The target is Lipoprotein SmpA/OmlA domain-containing protein.

Target sequence: MKRLLMALPLVFIVGCSGFATKTEGTKIKKESVLQIEPGTTTRQMIIDEFGEPSSVKTENGTEKMTYIFKEKKTPSYLGGLVENETRSKEETKTLEVTISDDVVRTFRFKSAEE

Starting antibody Fv, with its heavy chain (HC) and light chain (LC) each numbered sequentially: VH: QVQLVQSGAEVKKPGSSVKVSCKASGGTFSNFFIHWVRQAPGQGLEWMGGILLIFDKIDYNQRFKGRVTITADESTSTAYMELSSLRSEDTAVYYCARSHDEYEGTGILAYWGQGTLVTVSS VL: DIVMTQTPLSLSVTPGQPASISCRSSQSRVHKYLYLFVHWYLQKPGQSPQLLIYFTSTRASGVPDRFSGSGSGTDFTLKISRVEAEDVGVYYCMQSLRLPPTFGQGTKLEIK

All structures and binding outcomes described here are computed predictions, and none has been measured.

Q: What happens when the starting design takes HC E102->R in CDR-H3 and LC L36->E in CDR-L1?

A: The pair underperforms in silico. In the parent sequence, HC E102 rests against target K110, and LC L36 against target P38 and R105. The variant cannot be placed reliably, so its contacts are unknown. Arginine may repel the lysine, and glutamate may spoil nonpolar packing, but this step cannot separate the two.

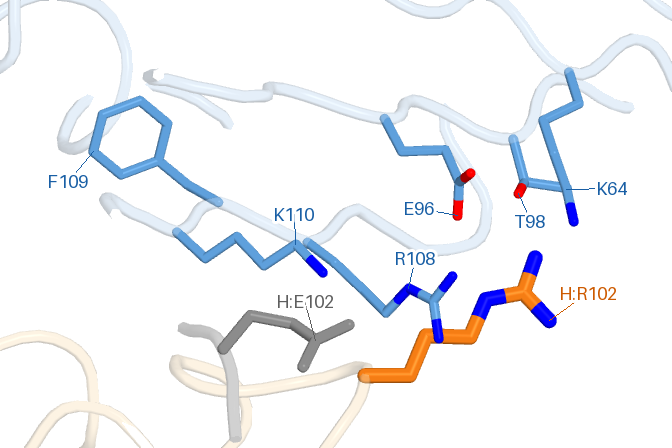
HC E102->R overlaid on the parent pose, with the old side chain gray, the new one orange and target residues, including K64, R108 and K110, blue. Dashes in these pictures mark polar contacts in a single prediction; a bond that most other predictions lack is treated as absent in the text.

Q: How does HC T106->E, in CDR-H3, fare?

A: The predicted effect is negative. The threonine sits against target P38, while the glutamate variant has no dependable modelled position. A longer, charged side chain plausibly fits poorly beside the nonpolar proline ring.

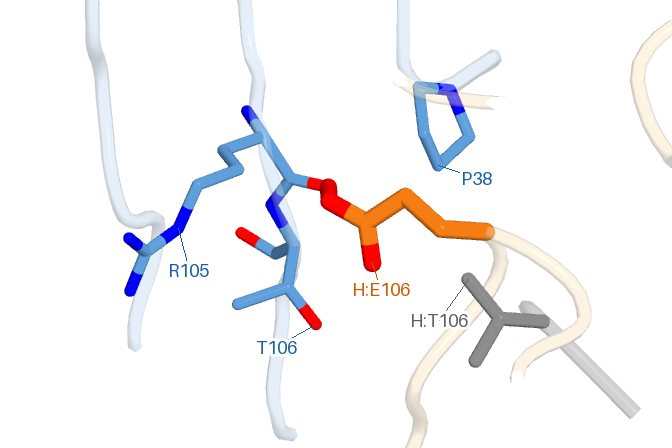
HC T106->E with target P38, R105 and T106.

Q: What does HC I54->W do in CDR-H2?

A: It underperforms the parent sequence in silico. Isoleucine lies against target strand residues F109 and K110. Tryptophan's double ring may be too bulky for that space, though no trustworthy structure of the variant confirms this.

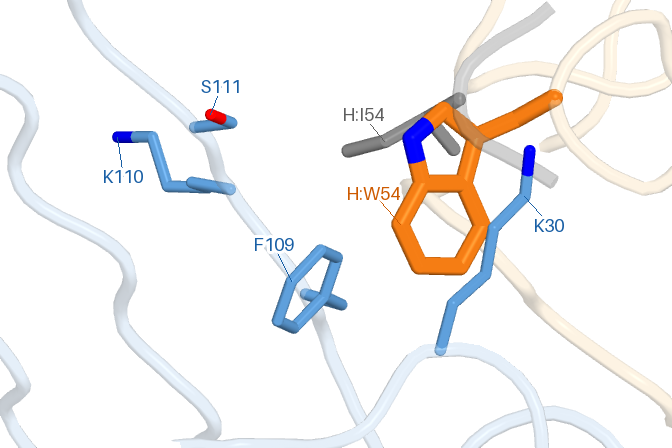
HC I54->W with target K30, F109, K110 and S111.

Q: And HC Y103->F, in CDR-H3?

A: This substitution has a negative predicted effect. Tyrosine leans on target F107 and shares a backbone-to-backbone hydrogen bond with target F109. Phenylalanine lacks only the hydroxyl and could in principle keep both contacts, yet its placement is uncertain. The contacts do not explain the result.

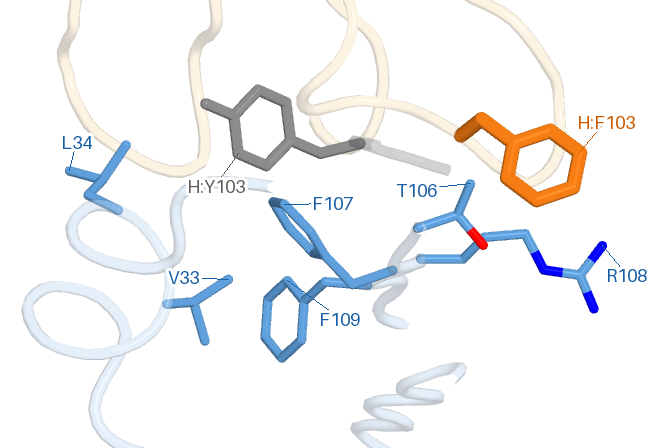
HC Y103->F overlaid on the parent pose, with target residues including F107, R108 and F109.

Q: What follows from HC N31->S/LC F37->L, in CDR-H1 and CDR-L1?

A: Together they underperform in silico. HC N31 touches target K110 and hydrogen-bonds to the backbone of target S111, while LC F37 covers target P38. No clear binding arrangement emerges for the variant. Both replacements are smaller and may fall short of their partners, but neither can be blamed individually.

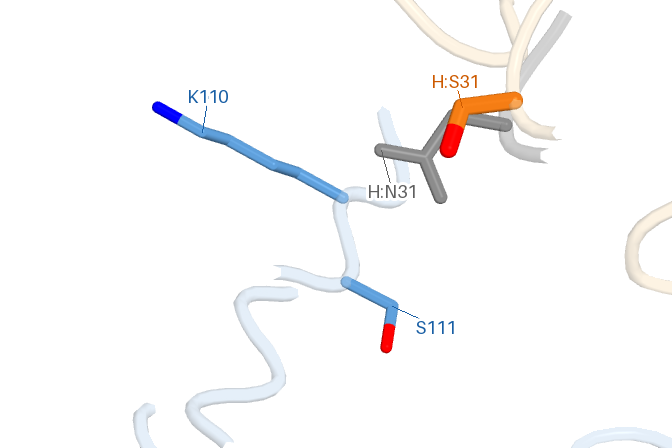
HC N31->S with target K110 and S111.

Q: How does LC L36->D do on its own?

A: Its predicted effect is negative. Leucine contacts target P38 and R105, and although aspartate might seem a natural partner for the arginine, the variant finds no convincing fit. As the earlier glutamate hints, this position may need nonpolar surface more than an opposite charge.

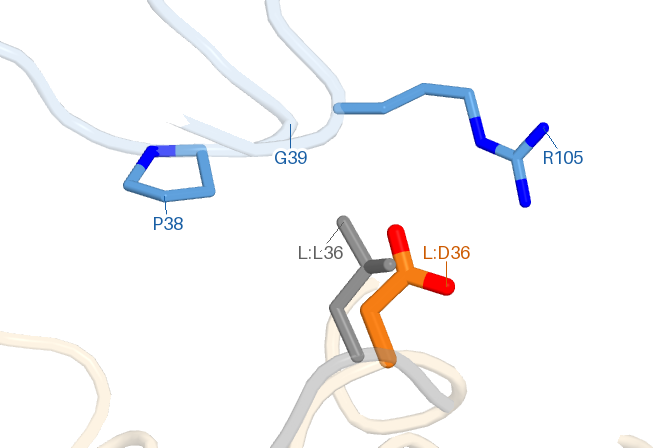
LC L36->D overlaid on the parent pose, with target P38, G39 and R105.

Q: What is the effect of HC N31->D in CDR-H1?

A: The variant underperforms in silico, so the starting design remains the parent sequence. Aspartate is about the size of asparagine but lacks its amide donor, which could disturb the hydrogen bond to target S111. Any attraction to target K110 apparently fails to compensate, although the new contacts are unresolved.

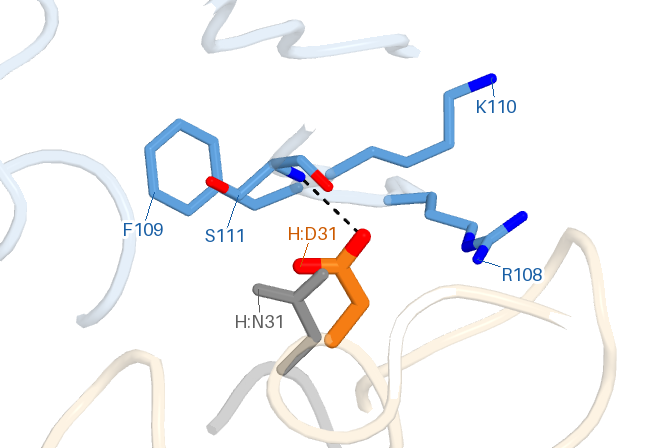
HC N31->D with target R108, F109, K110 and S111.

Q: What about HC N31->E at the same position?

A: It outperforms the parent sequence in silico and is carried forward. Glutamate keeps the contact with target K110 and the hydrogen bond to the S111 backbone, and adds a salt bridge with target R108. Since it too lacks an amide donor, its advantage over aspartate probably lies in the reach of its extra methylene. Elsewhere, HC K57 now meets target L34, HC E104 meets target R108, and HC T106 meets target T106.

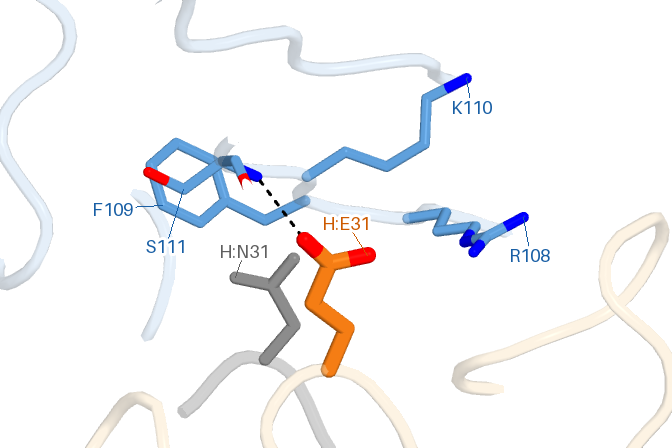
HC N31->E with target R108, F109, K110 and S111.

Q: With HC E31 in place, what does LC L36->S do?

A: The predicted effect is strongly negative. In this parent sequence, leucine lies against target S100 and R105, whereas the serine variant cannot be positioned with confidence. Serine is uncharged, so the likeliest common thread with glutamate and aspartate is the loss of leucine's hydrophobic packing.

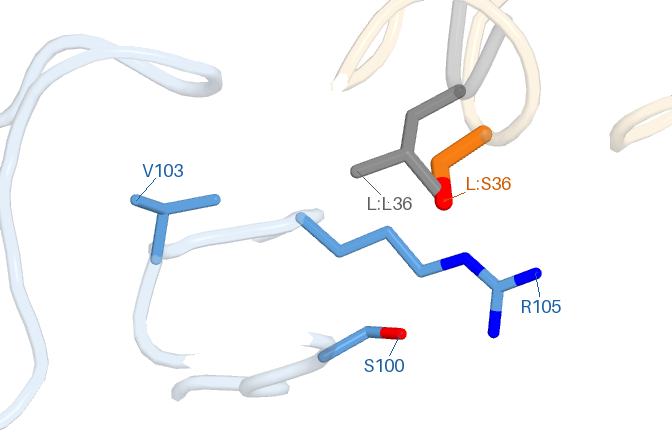
LC L36->S with target S100, V103 and R105.

Q: How does the design respond to LC Y33->F in CDR-L1?

A: It underperforms by a wide margin in silico. Tyrosine nestles against target G39, D101 and V103. Its hydroxyl may suit the polar surroundings of that aspartate, but without a reliable structure for the phenylalanine variant, this remains an inference.

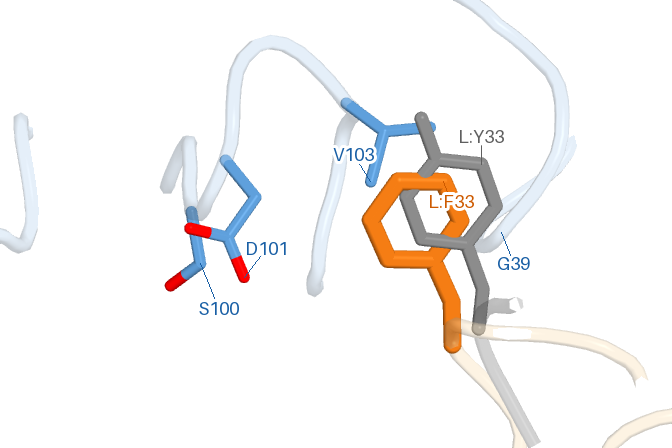
LC Y33->F with target G39, S100, D101 and V103.

Q: What comes of LC F55->Y/LC L97->E, in CDR-L2 and CDR-L3?

A: A large negative effect is predicted. LC F55 rests on target R105, and LC L97 only grazes target P38 and G39. Where their replacements sit is unclear. Both substitutions add polarity, which can be costly if it is buried without a partner, and either could be responsible.

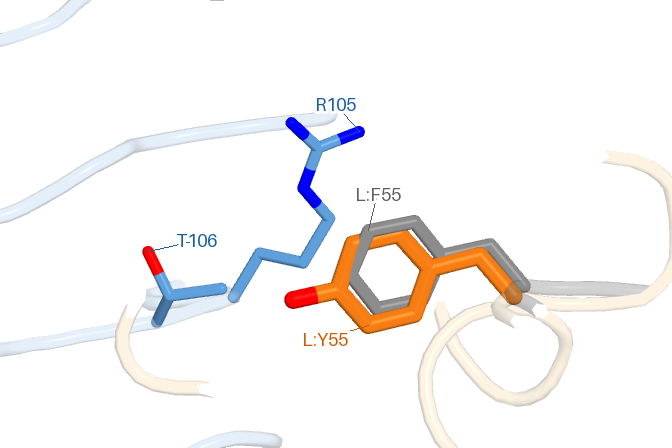
LC F55->Y overlaid on the parent pose, with target R105 and T106.

Q: How does HC F55->L, in CDR-H2, compare with the parent sequence?

A: It outperforms it greatly in silico and becomes the new parent sequence. Leucine retains phenylalanine's contacts with target helix residues K30, V33 and L34 and strand residue F109, and also reaches target F107. A branched, flexible side chain seems to fit this largely hydrophobic patch better than a flat ring.

Nearby, HC I54 loses a backbone hydrogen bond to target K30 but gains contact with target K110, and HC D56 forms a salt bridge with target K30. LC Y33 also gains a hydrogen bond to the backbone of target D101.

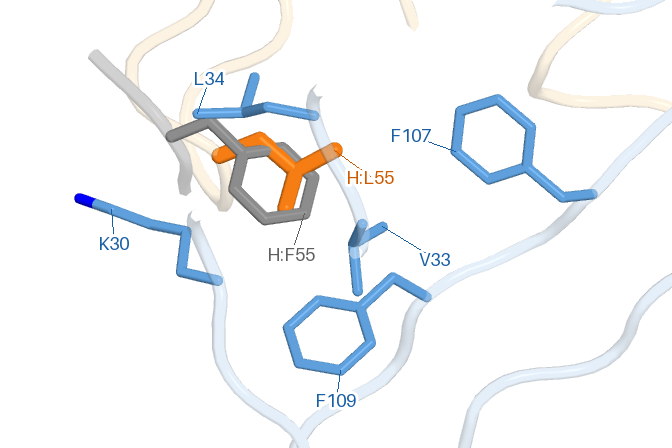
HC F55->L with target K30, V33, L34, F107 and F109.

Q: What happens with HC Y103->L/LC F37->N, in CDR-H3 and CDR-L1?

A: This step underperforms heavily in silico. HC Y103 lies against target T106, whereas leucine holds no lasting contact. LC F37 spans target P38, G39 and R105, whereas asparagine merely brushes R105. LC Y33 also loses its hydrogen bond to target D101 and its contact with V103, and LC L36 leaves target S100.

New contacts from HC D101 to target R108 and from LC L34 to target G39 do not make up the difference. The lost aromatic surface probably matters, though each ring's share is unknown.

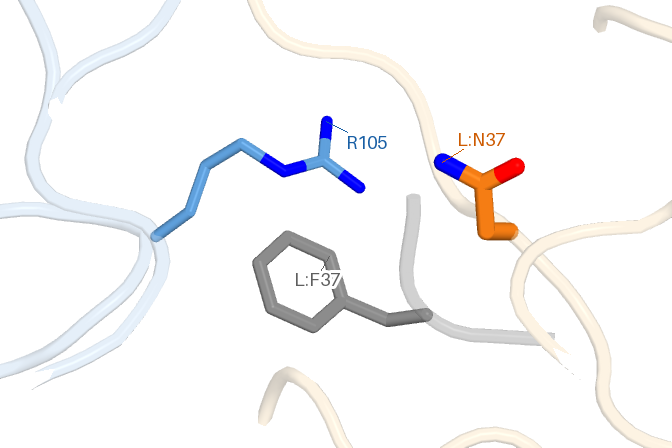
LC F37->N with target R105, the parent binder overlaid on the variant's pose.

Q: What does HC D56->N do in CDR-H2?

A: The predicted effect is about neutral, and the parent sequence keeps aspartate. Asparagine gives up the salt bridge with target K30 and makes no persistent contact, while HC I54 regains its backbone hydrogen bond to that lysine. The two changes may cancel, or the salt bridge may contribute little.

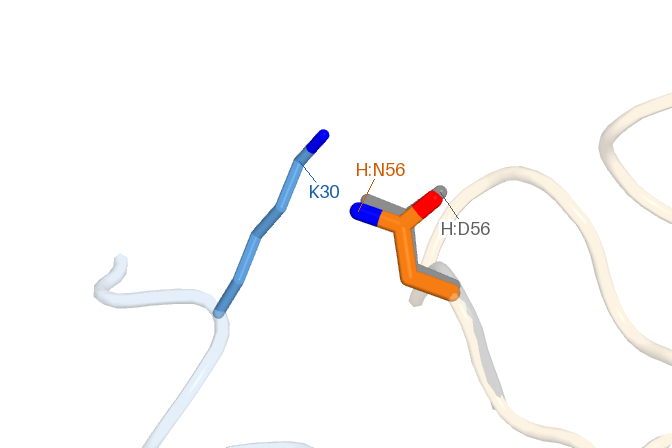
HC D56->N with target K30.

Q: How does HC E104->V/HC T106->S, in CDR-H3, fare?

A: The predicted effect is positive, and both substitutions are kept. Valine lies against target R108 as glutamate does, suggesting that this contact needs no charge. Threonine only skims target R105 and T106. Serine hydrogen-bonds to the backbone of target R105 and uses both its own backbone and its side chain to bond with target T106. Its small size may let the loop settle closer, which would also fit the negative result for glutamate at HC 106. Neither substitution is tested alone, so the gain belongs to the pair.

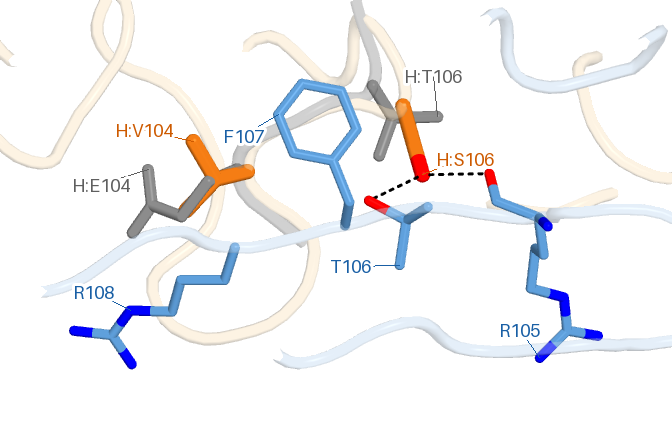
HC E104->V/HC T106->S with target R105, T106, F107 and R108.

The best design of the series carries HC N31->E/F55->L/E104->V/T106->S with an unchanged LC. It far outperforms the starting design in silico, and its interface is modelled with confidence.

Final sequence: VH: QVQLVQSGAEVKKPGSSVKVSCKASGGTFSEFFIHWVRQAPGQGLEWMGGILLILDKIDYNQRFKGRVTITADESTSTAYMELSSLRSEDTAVYYCARSHDEYVGSGILAYWGQGTLVTVSS VL: DIVMTQTPLSLSVTPGQPASISCRSSQSRVHKYLYLFVHWYLQKPGQSPQLLIYFTSTRASGVPDRFSGSGSGTDFTLKISRVEAEDVGVYYCMQSLRLPPTFGQGTKLEIK

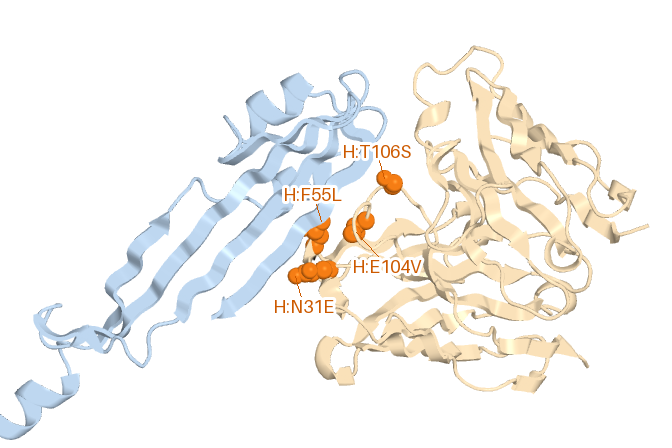
The whole final complex, with the target pale blue, the binder pale orange and side chains that differ from the start as orange spheres.

The predictions favor a binder that follows the target strand from R105 to S111 and covers the neighboring helix. Along the strand, they favor a long acidic side chain at HC 31 to reach target R108, and valine at HC 104 together with a small, hydrogen-bonding serine at HC 106. Between helix and strand, they favor branched hydrophobic residues of moderate size: isoleucine at HC 54 and, above all, leucine at HC 55.

They also favor keeping tyrosine at HC 103 and LC 33, and leucine at LC 36. Phenylalanines at LC 37 and LC 55 against target R105, leucine at LC 97 against target G39, and HC E102, which forms a salt bridge with target K64 in the final model, appear worth retaining too, though that evidence comes only from paired substitutions. The charge at HC 56 seems dispensable.

The predictions disfavor polar or acidic replacements at LC 36, aspartate at HC 31, tryptophan at HC 54, glutamate at HC 106, and removing the hydroxyl from either HC Y103 or LC Y33.